# Fitting an antibody to a copper-exporting ATPase

The surface covered by this antibody Fv consists of two helices, the loops beside them and part of the adjoining strands, where hydrophobic side chains lie among charged and polar ones. It belongs to copper-exporting P-type ATPase A from Candidatus Ornithobacterium hominis, and the sequence shown may be a single domain of that protein.

Target sequence: MTTKIYKINGMQCTGCADSIVENIKKIENVADANVDFDSKSMSITGSPDEEVIQKVVEGLGYSLQN

Starting design: VH: QVQLLQGGAGLLKPSETLSLTCAVYGGSVSDIVLSWIRQPPGKGLEWIGEIKLPEHTNYNPSLESRISISVDTSKNQVFLRVRFVTAADTAVYFCSGKVFDYETYTLIYIWGQGTMVTVSS VL: DIVMTQSPLSLPVTPGEPASISCRSSQSLVYSNGRSDLVWYLQKPGQAPHLLIYLTSDRASGVPGRFSGSGSGTDFTLKISRVEVEDVGVYYCMQKSPNSLTFGQGTKLEIK

Backbone model:
């Protein structure tokens, strides 16, 4: 099982991190997810579709950084 | 299906406060990035600002000092206030929402019907 | 702030012919996986805008296949492979970043 790290733009509160985790965990093939507010990074464990991750994050009003 | 229905007063005098509502049906305001957008007669679209939960707003810098966007989650409604209106604020005002749909795995963009606001000169 | 510039501003087209609308941003819109949150809308008279394209190239549900979006960085394009009479209206590009949302000026597509 693989863990990937993403950088998130637009997080301005700690409750935003919790909201992102909650929504990412709804994606098919996500085993675990964590968001660190201070580093603005998210870890996702599993094999989810990368385009779906982007769309979920965009739907919450944030964006993924390369 | 998520729908946005707008309400609020359409005729104002200069210096009054514009107050508009956007009610969310078929979904939760907590799941939607909701923007207010306006369009003066015969002109293009201008973003006013947005709200996304938990309780975060972003405003168009040119309007920031005069606007506020708020939400009442118990009523599933979002509000726009624009203070000290002038004739330049005459426009159709739209609320617009962005939400991810977990059934189709797509982003959905929805718009209210628009509210014509006229500020007398 | 990010300025979006559309060209042309007026686009007369004969039905059955292709059309192309350009949208240029004042700053690079490159984000994750190379796809920018760049949106195309069509607004018909008296109506709210209708979504055509999101994330640069994804067609919205119910949008005919003759519409396609492309681009990256600062240059984005909406193409209509064969214009139909129902395509008349004003087309807007829109960029969405975490703290900013801006529209292009609009392109009025007309049947000539």

None of these binders was made or tested; all structures and outcomes are computed predictions. Numbering is sequential along each chain. Binder residues are marked VH or VL, and unmarked residues are the target's. Each step alters the best design so far, called the reference, and is compared with it.

## CDR-H3 and the helical face

What happens with Y to T at VH position 102, in CDR-H3, and D to N at VL position 37, in CDR-L1?

Result: The design ranks worse, and the start remains the reference. VH Y102 had hydrogen-bonded to target N23 and rested against K26 and V56, while VL D37 lay near the like-charged E58. The variant cannot be placed reliably, so its contacts cannot tell us which change is responsible.

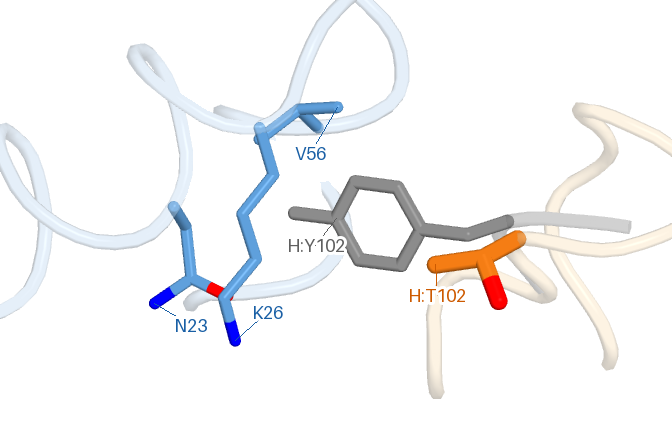
Y to T at VH position 102, with the old side chain gray, the new one orange, and target N23, K26 and V56 blue. The close-ups each come from a single predicted structure, whose polar contacts are dashed; only those that persist from model to model count as bonds in the text.

How does the design respond to V to N at VH position 33, in CDR-H1, and L to P at VH position 107, in CDR-H3?

Result: A large predicted loss rules out the pair. In the reference, VH V33 covers L60, and VH L107 lies along K55 and E58. No dependable pose emerges for the variant. Asparagine may suit a leucine neighbour poorly, and proline may distort the loop.

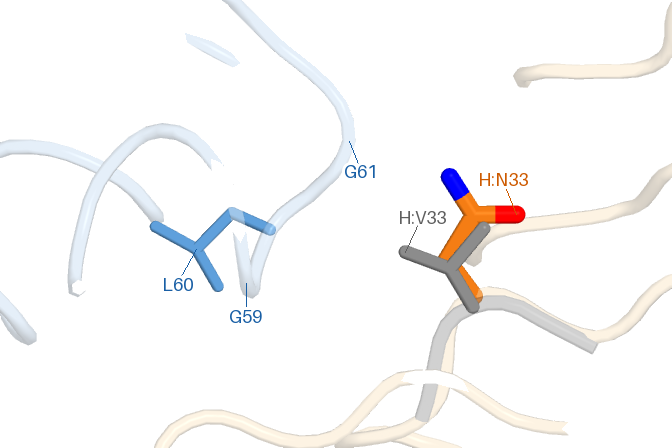
V to N at VH position 33, overlaid on the earlier pose beside target G59, L60 and G61.

What if D to N at VL position 37 comes with L to H at VH position 53, in CDR-H2?

Result: This design ranks better and becomes the reference. VL N37 hydrogen-bonds to E58, plausibly turning repulsion between acids into a favourable pairing. VH H53, like the leucine before it, only grazes the target, while VH V33 gains contact with G61. In hindsight, threonine is the likelier cause of the first step's loss.

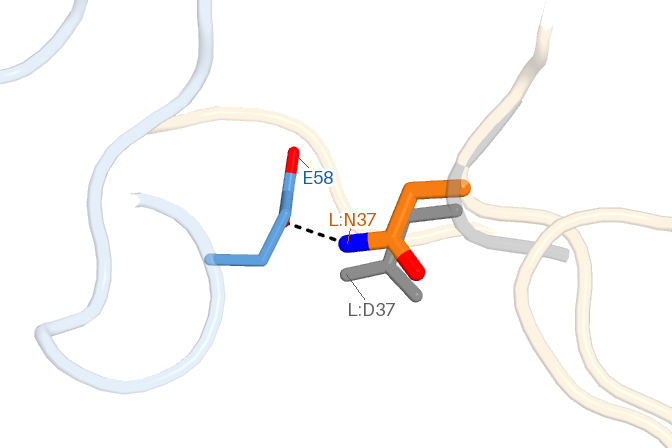
D to N at VL position 37, beside target E58.

What follows from F to M at VH position 100, in CDR-H3, and S to G at VL position 32, in CDR-L1?

Result: The variant is inferior by the score and is dropped. Methionine meets K55 and V56 as the ring did, and VL position 32 stays marginal. Nearby contacts shift, however: some form, but VH K98 loses its salt bridge to E58 and VH L107 its packing there. A flexible side chain may brace the loop less well.

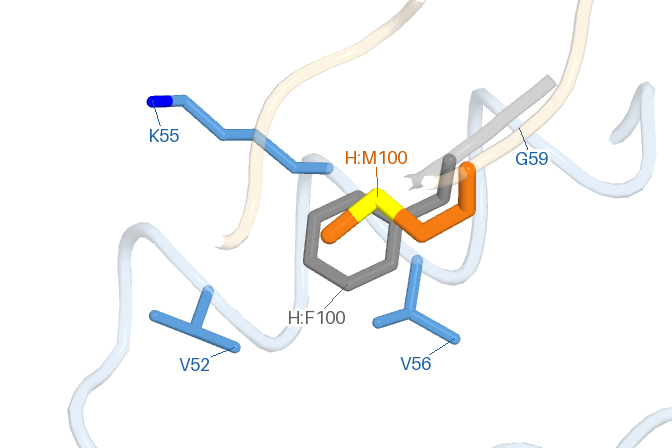
F to M at VH position 100, among target V52, K55, V56 and G59.

How do K to T at VH position 52, in CDR-H2, and L to R at VH position 107 fare?

Result: They rank far worse, and neither is kept. VH K52 had hydrogen-bonded to the G61 backbone and lain against Y62. The new arrangement is uncertain, but threonine is probably too short for that role, and arginine would bring positive charge near K55.

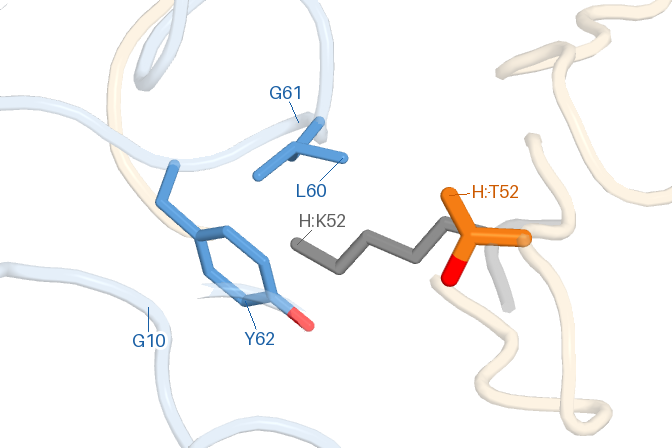
K to T at VH position 52, overlaid on the earlier pose near target G10, L60, G61 and Y62.

What about F to L at VH position 100 with D to S at VL position 58, in CDR-L2?

Result: The predicted loss is large, so the reference stands. The changes remove both the ring lying on K55 and V56 and the acid that forms a salt bridge with K55. With no trustworthy pose, weaker support around that lysine is only a possible explanation.

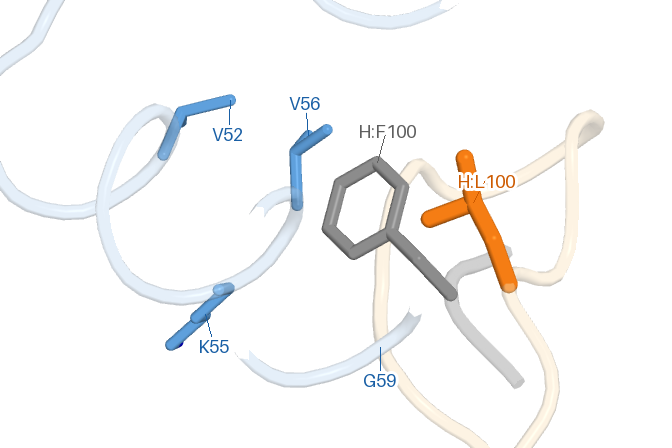
F to L at VH position 100, overlaid on the earlier pose with target V52, K55 and V56.

Within CDR-H3, what comes of Y to N at VH position 105 and L to Q at VH position 107?

Result: This pair is far inferior by the score and is discarded. VH Y105 had leaned on V52, and VH L107 on K55 and E58. Polar amides presumably cover the carbon-rich parts of this helix poorly, though the variant's placement is unresolved.

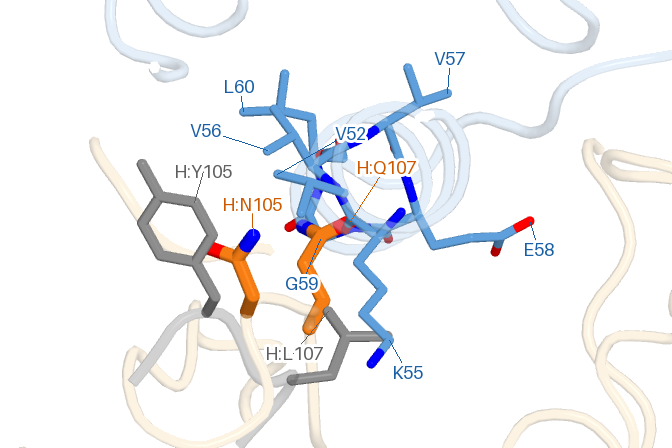
Y to N at VH position 105 and L to Q at VH position 107, overlaid on the earlier pose along target V52, K55 and E58.

## The target's loops, strands and neighbouring helices

What is the effect of H to Q at VH position 56, in CDR-H2, and K to T at VH position 98, in CDR-H3?

Result: There is a predicted gain, and both changes carry forward. Histidine had hydrogen-bonded to Q12; glutamine bonds to the backbone of G10 and Q12 and also touches C16. Its flexible amide seems well matched to this loop. VH T98 gives up the lysine's salt bridge and hydrogen bond to E58, so those appear dispensable here.

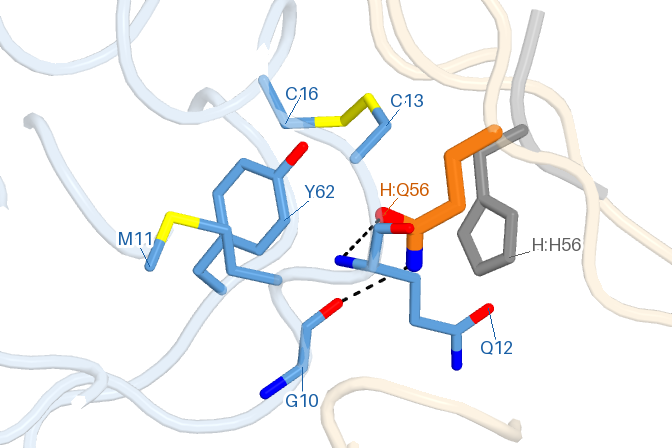
H to Q at VH position 56, beside target G10, Q12 and C16.

Where do F to E at VH position 100 and Y to F at VL position 31, in CDR-L1, leave the design?

Result: It ranks far worse and is set aside. VH F100 had covered K55 and V56, and VL Y31 had touched S63. No reliable pose is found. Putting a charge against valine seems more disruptive than removing a hydroxyl, but the step does not separate them.

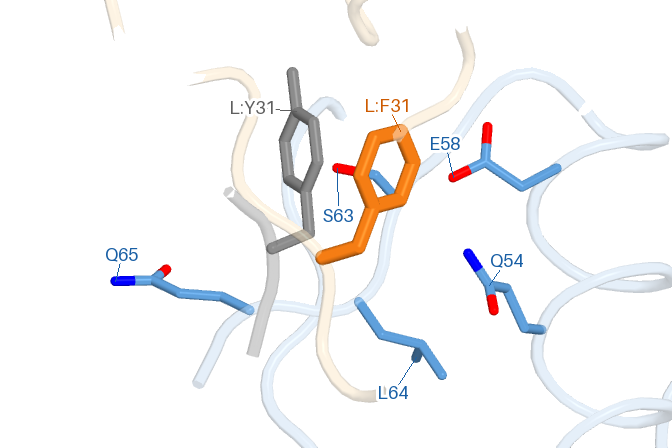
Y to F at VL position 31, near target Q54, S63, L64 and Q65.

What do T to D at VH position 57, in CDR-H2, and Y to W at VL position 31 bring?

Result: The ranking is about level, and the reference stays. VH position 57 loses a faint contact with Q12. VL W31 merely brushes Q54, S63 and L64, where tyrosine had rested on S63, so the larger ring apparently finds little extra to hold.

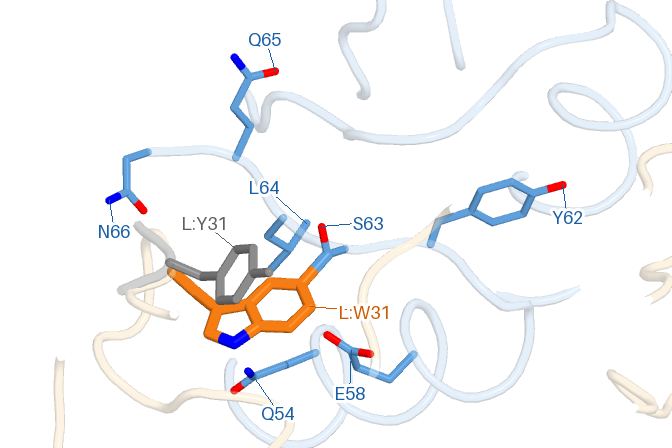
Y to W at VL position 31, near target Q54, S63 and L64.

How about Y to S at VH position 102 with L to D at VL position 55, in CDR-L2?

Result: It is roughly a tie, and neither is adopted. Serine loses the tyrosine's contacts with N23, K26 and V56. VL D55 replaces packing on K55 with a salt bridge, but sits near the negative E58. Elsewhere, VL R35 lets go of E51 and Q54 while hydrogen bonds form at G10 and Q12. Gains and losses may cancel.

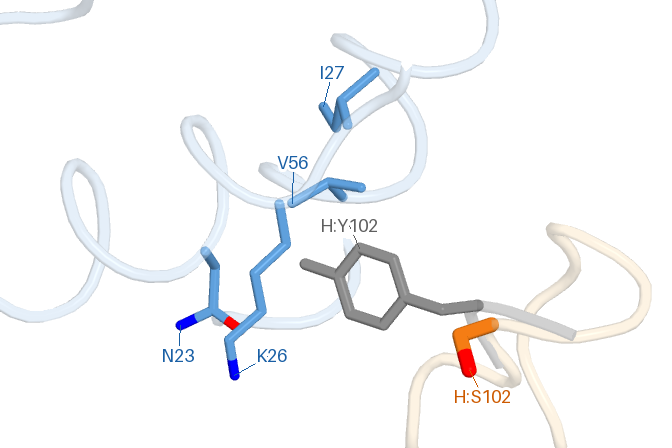
Y to S at VH position 102, with target N23, K26, I27 and V56.

What happens with L to I at VH position 107 and N to L at VL position 33, in CDR-L1?

Result: The prediction is essentially unchanged, as is the reference. Isoleucine keeps the contacts with K55 and E58 and adds G59. VL L33 reaches beyond L64 to Y6 and N66. Touching more of the target does not necessarily improve a design.

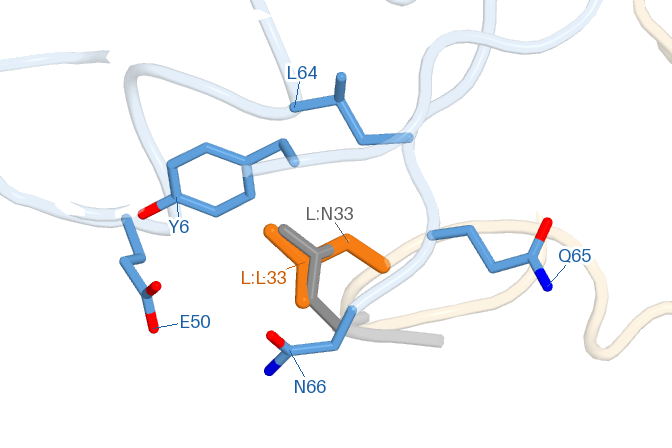
N to L at VL position 33, beside target Y6, L64 and N66.

What if F to E at VH position 100 is paired with N to A at VL position 37?

Result: The pair is rejected with a large predicted loss. Alanine cannot make the asparagine's hydrogen bond to E58, and glutamate again replaces the ring over K55 and V56. Both glutamate variants lack a credible pose, which casts suspicion on their shared change.

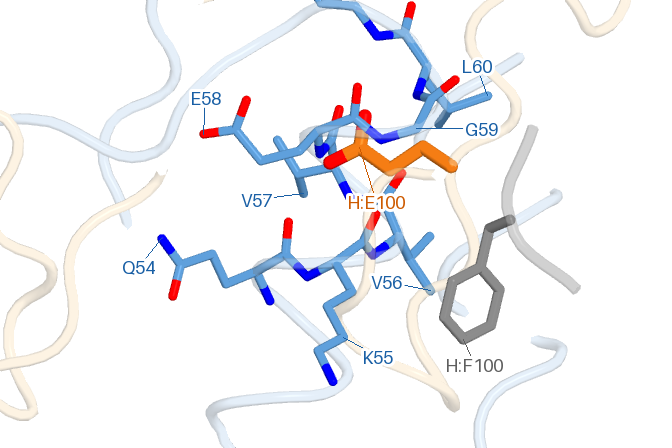
F to E at VH position 100, overlaid on the earlier pose near target K55, V56 and E58.

How do L to N at VH position 107 and P to L at VL position 98, in CDR-L3, compare with the reference?

Result: They are far inferior by the score and are not retained. VH N107 hydrogen-bonds to the K55 backbone but gives up packing against K55 and E58. VL L98 keeps the proline's contacts with N9, G10 and S63 and adds Y62. Lost hydrophobic cover may be the cost, as may the loss of proline's rigidity.

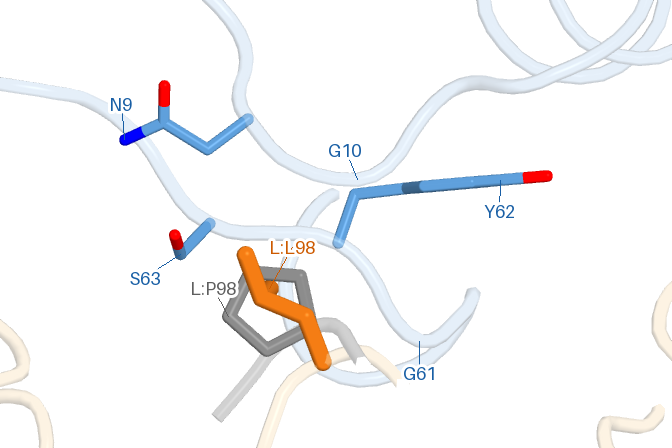
P to L at VL position 98, beside target N9, G10, Y62 and S63.

## Around the rim of the helices

What comes of Y to F at VH position 102 and G to R at VL position 34, in CDR-L1?

Result: Superior by the score, this design becomes the reference. VH F102 trades hydrogen bonding to N23 for packing against N23 and I27, while keeping K26 and V56. Where glycine had no lasting contact, VL R34 forms a salt bridge with E50 and lies along Q54 and L64. Either change could account for the gain.

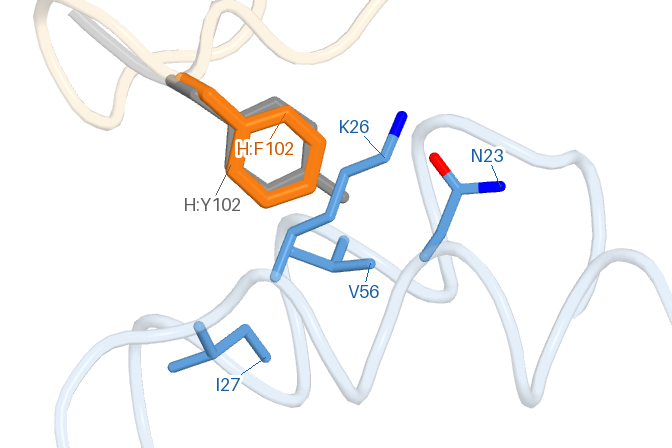
Y to F at VH position 102, among target N23, K26, I27 and V56.

In CDR-H3, what is the effect of V to W at VH position 99 and Y to E at VH position 105?

Result: The design ranks better, and both changes are kept. Tryptophan, like valine, only skims G59. Glutamate loses the tyrosine's hydrogen bond to the E28 backbone and its packing on V52, and scarcely reaches V52 and K55. The contacts do not explain this gain.

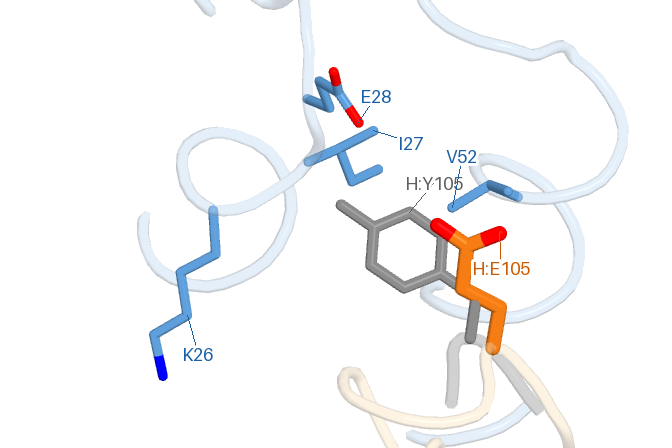
Y to E at VH position 105, near target K26, I27, E28 and V52.

What follows from V to E at VH position 33 and Q to W at VH position 56?

Result: A predicted loss leaves the reference in place. VH E33 touches G61 instead of L60. VH W56 still meets Q12 but loses the backbone hydrogen bonds, and VH H53 takes over from VH P54 against C13, G15 and C16. The bulky ring may be shifting CDR-H2.

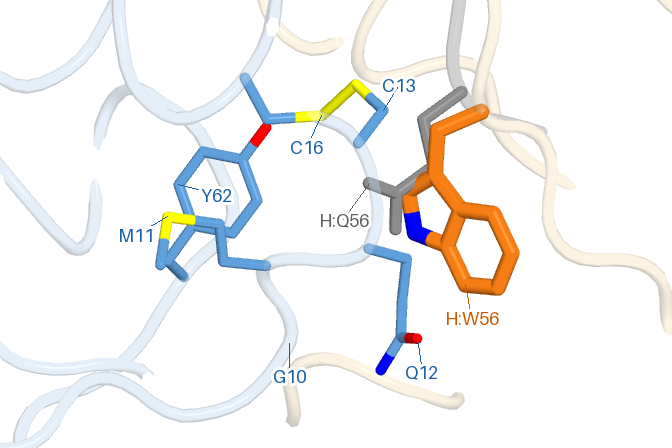
Q to W at VH position 56, beside target G10, Q12, C13 and C16.

How does the design fare with F to M at VH position 102 and L to F at VH position 107?

Result: It ranks worse, and the reference holds. Methionine touches K26 and I27 but loses N23 and V56. VH F107 keeps K55 and E58 and adds G59, while VH H53 again replaces VH P54 at the cysteines. The altered shapes may change how the binder sits.

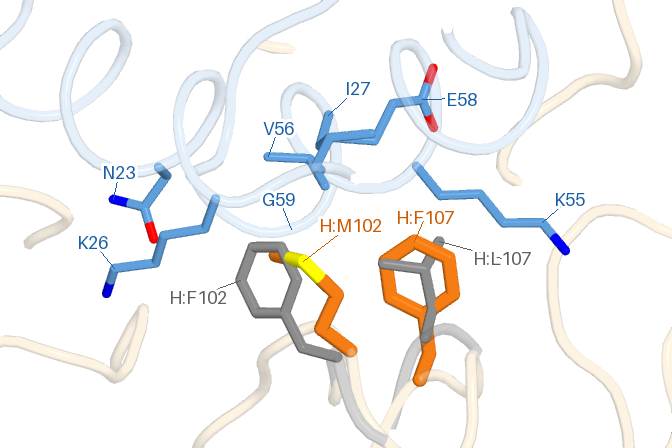
F to M at VH position 102 and L to F at VH position 107, with target N23, K26, K55, V56 and E58.

## The interface as a whole

The best design is the reference that gained VH W99 and VH E105. It also carries VH H53, VH Q56, VH T98, VH F102, VL R34 and VL N37. It ranks far better than the start, and its interface is predicted with confidence.

Final design: VH: QVQLLQGGAGLLKPSETLSLTCAVYGGSVSDIVLSWIRQPPGKGLEWIGEIKHPEQTNYNPSLESRISISVDTSKNQVFLRVRFVTAADTAVYFCSGTWFDFETETLIYIWGQGTMVTVSS VL: DIVMTQSPLSLPVTPGEPASISCRSSQSLVYSNRRSNLVWYLQKPGQAPHLLIYLTSDRASGVPGRFSGSGSGTDFTLKISRVEVEDVGVYYCMQKSPNSLTFGQGTKLEIK

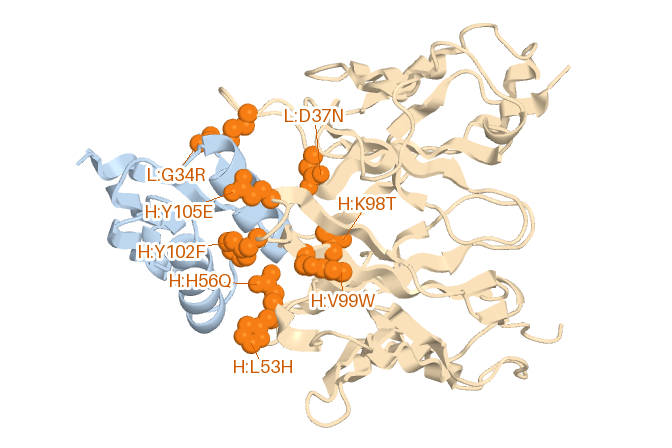
The final complex, with the target pale blue, the binder pale orange and side chains that differ from the start as orange spheres.

Because the changes came in pairs, preferences at single positions are inferences. On the helices, the predictions favor hydrophobic cover: phenylalanine at VH position 100 over V52, K55 and V56, and leucine or isoleucine at VH position 107 along K55 and E58. Phenylalanine also suits VH position 102, although serine is tolerated in one pairing, and valine at VH position 33 suits L60.

At the target's loops, they favor side chains that can hydrogen-bond to backbone, namely VH K52 at G61 and VH Q56 at G10 and Q12, with VH P54 and VL P98 packed alongside. Around the charged helix, the favored design offers a neutral amide, VL N37, to E58, an acid, VL D58, to K55, and a base, VL R35, to E51. The long VL R34 lies against Q54 and L64, though its E50 salt bridge does not persist in the final model.

The predictions argue against proline or polar side chains at VH position 107, replacing the ring at VH position 100, especially with an acid, and making VH position 33 polar. They also disfavor pairs that sacrifice the backbone hydrogen bonds of VH K52 or VH Q56.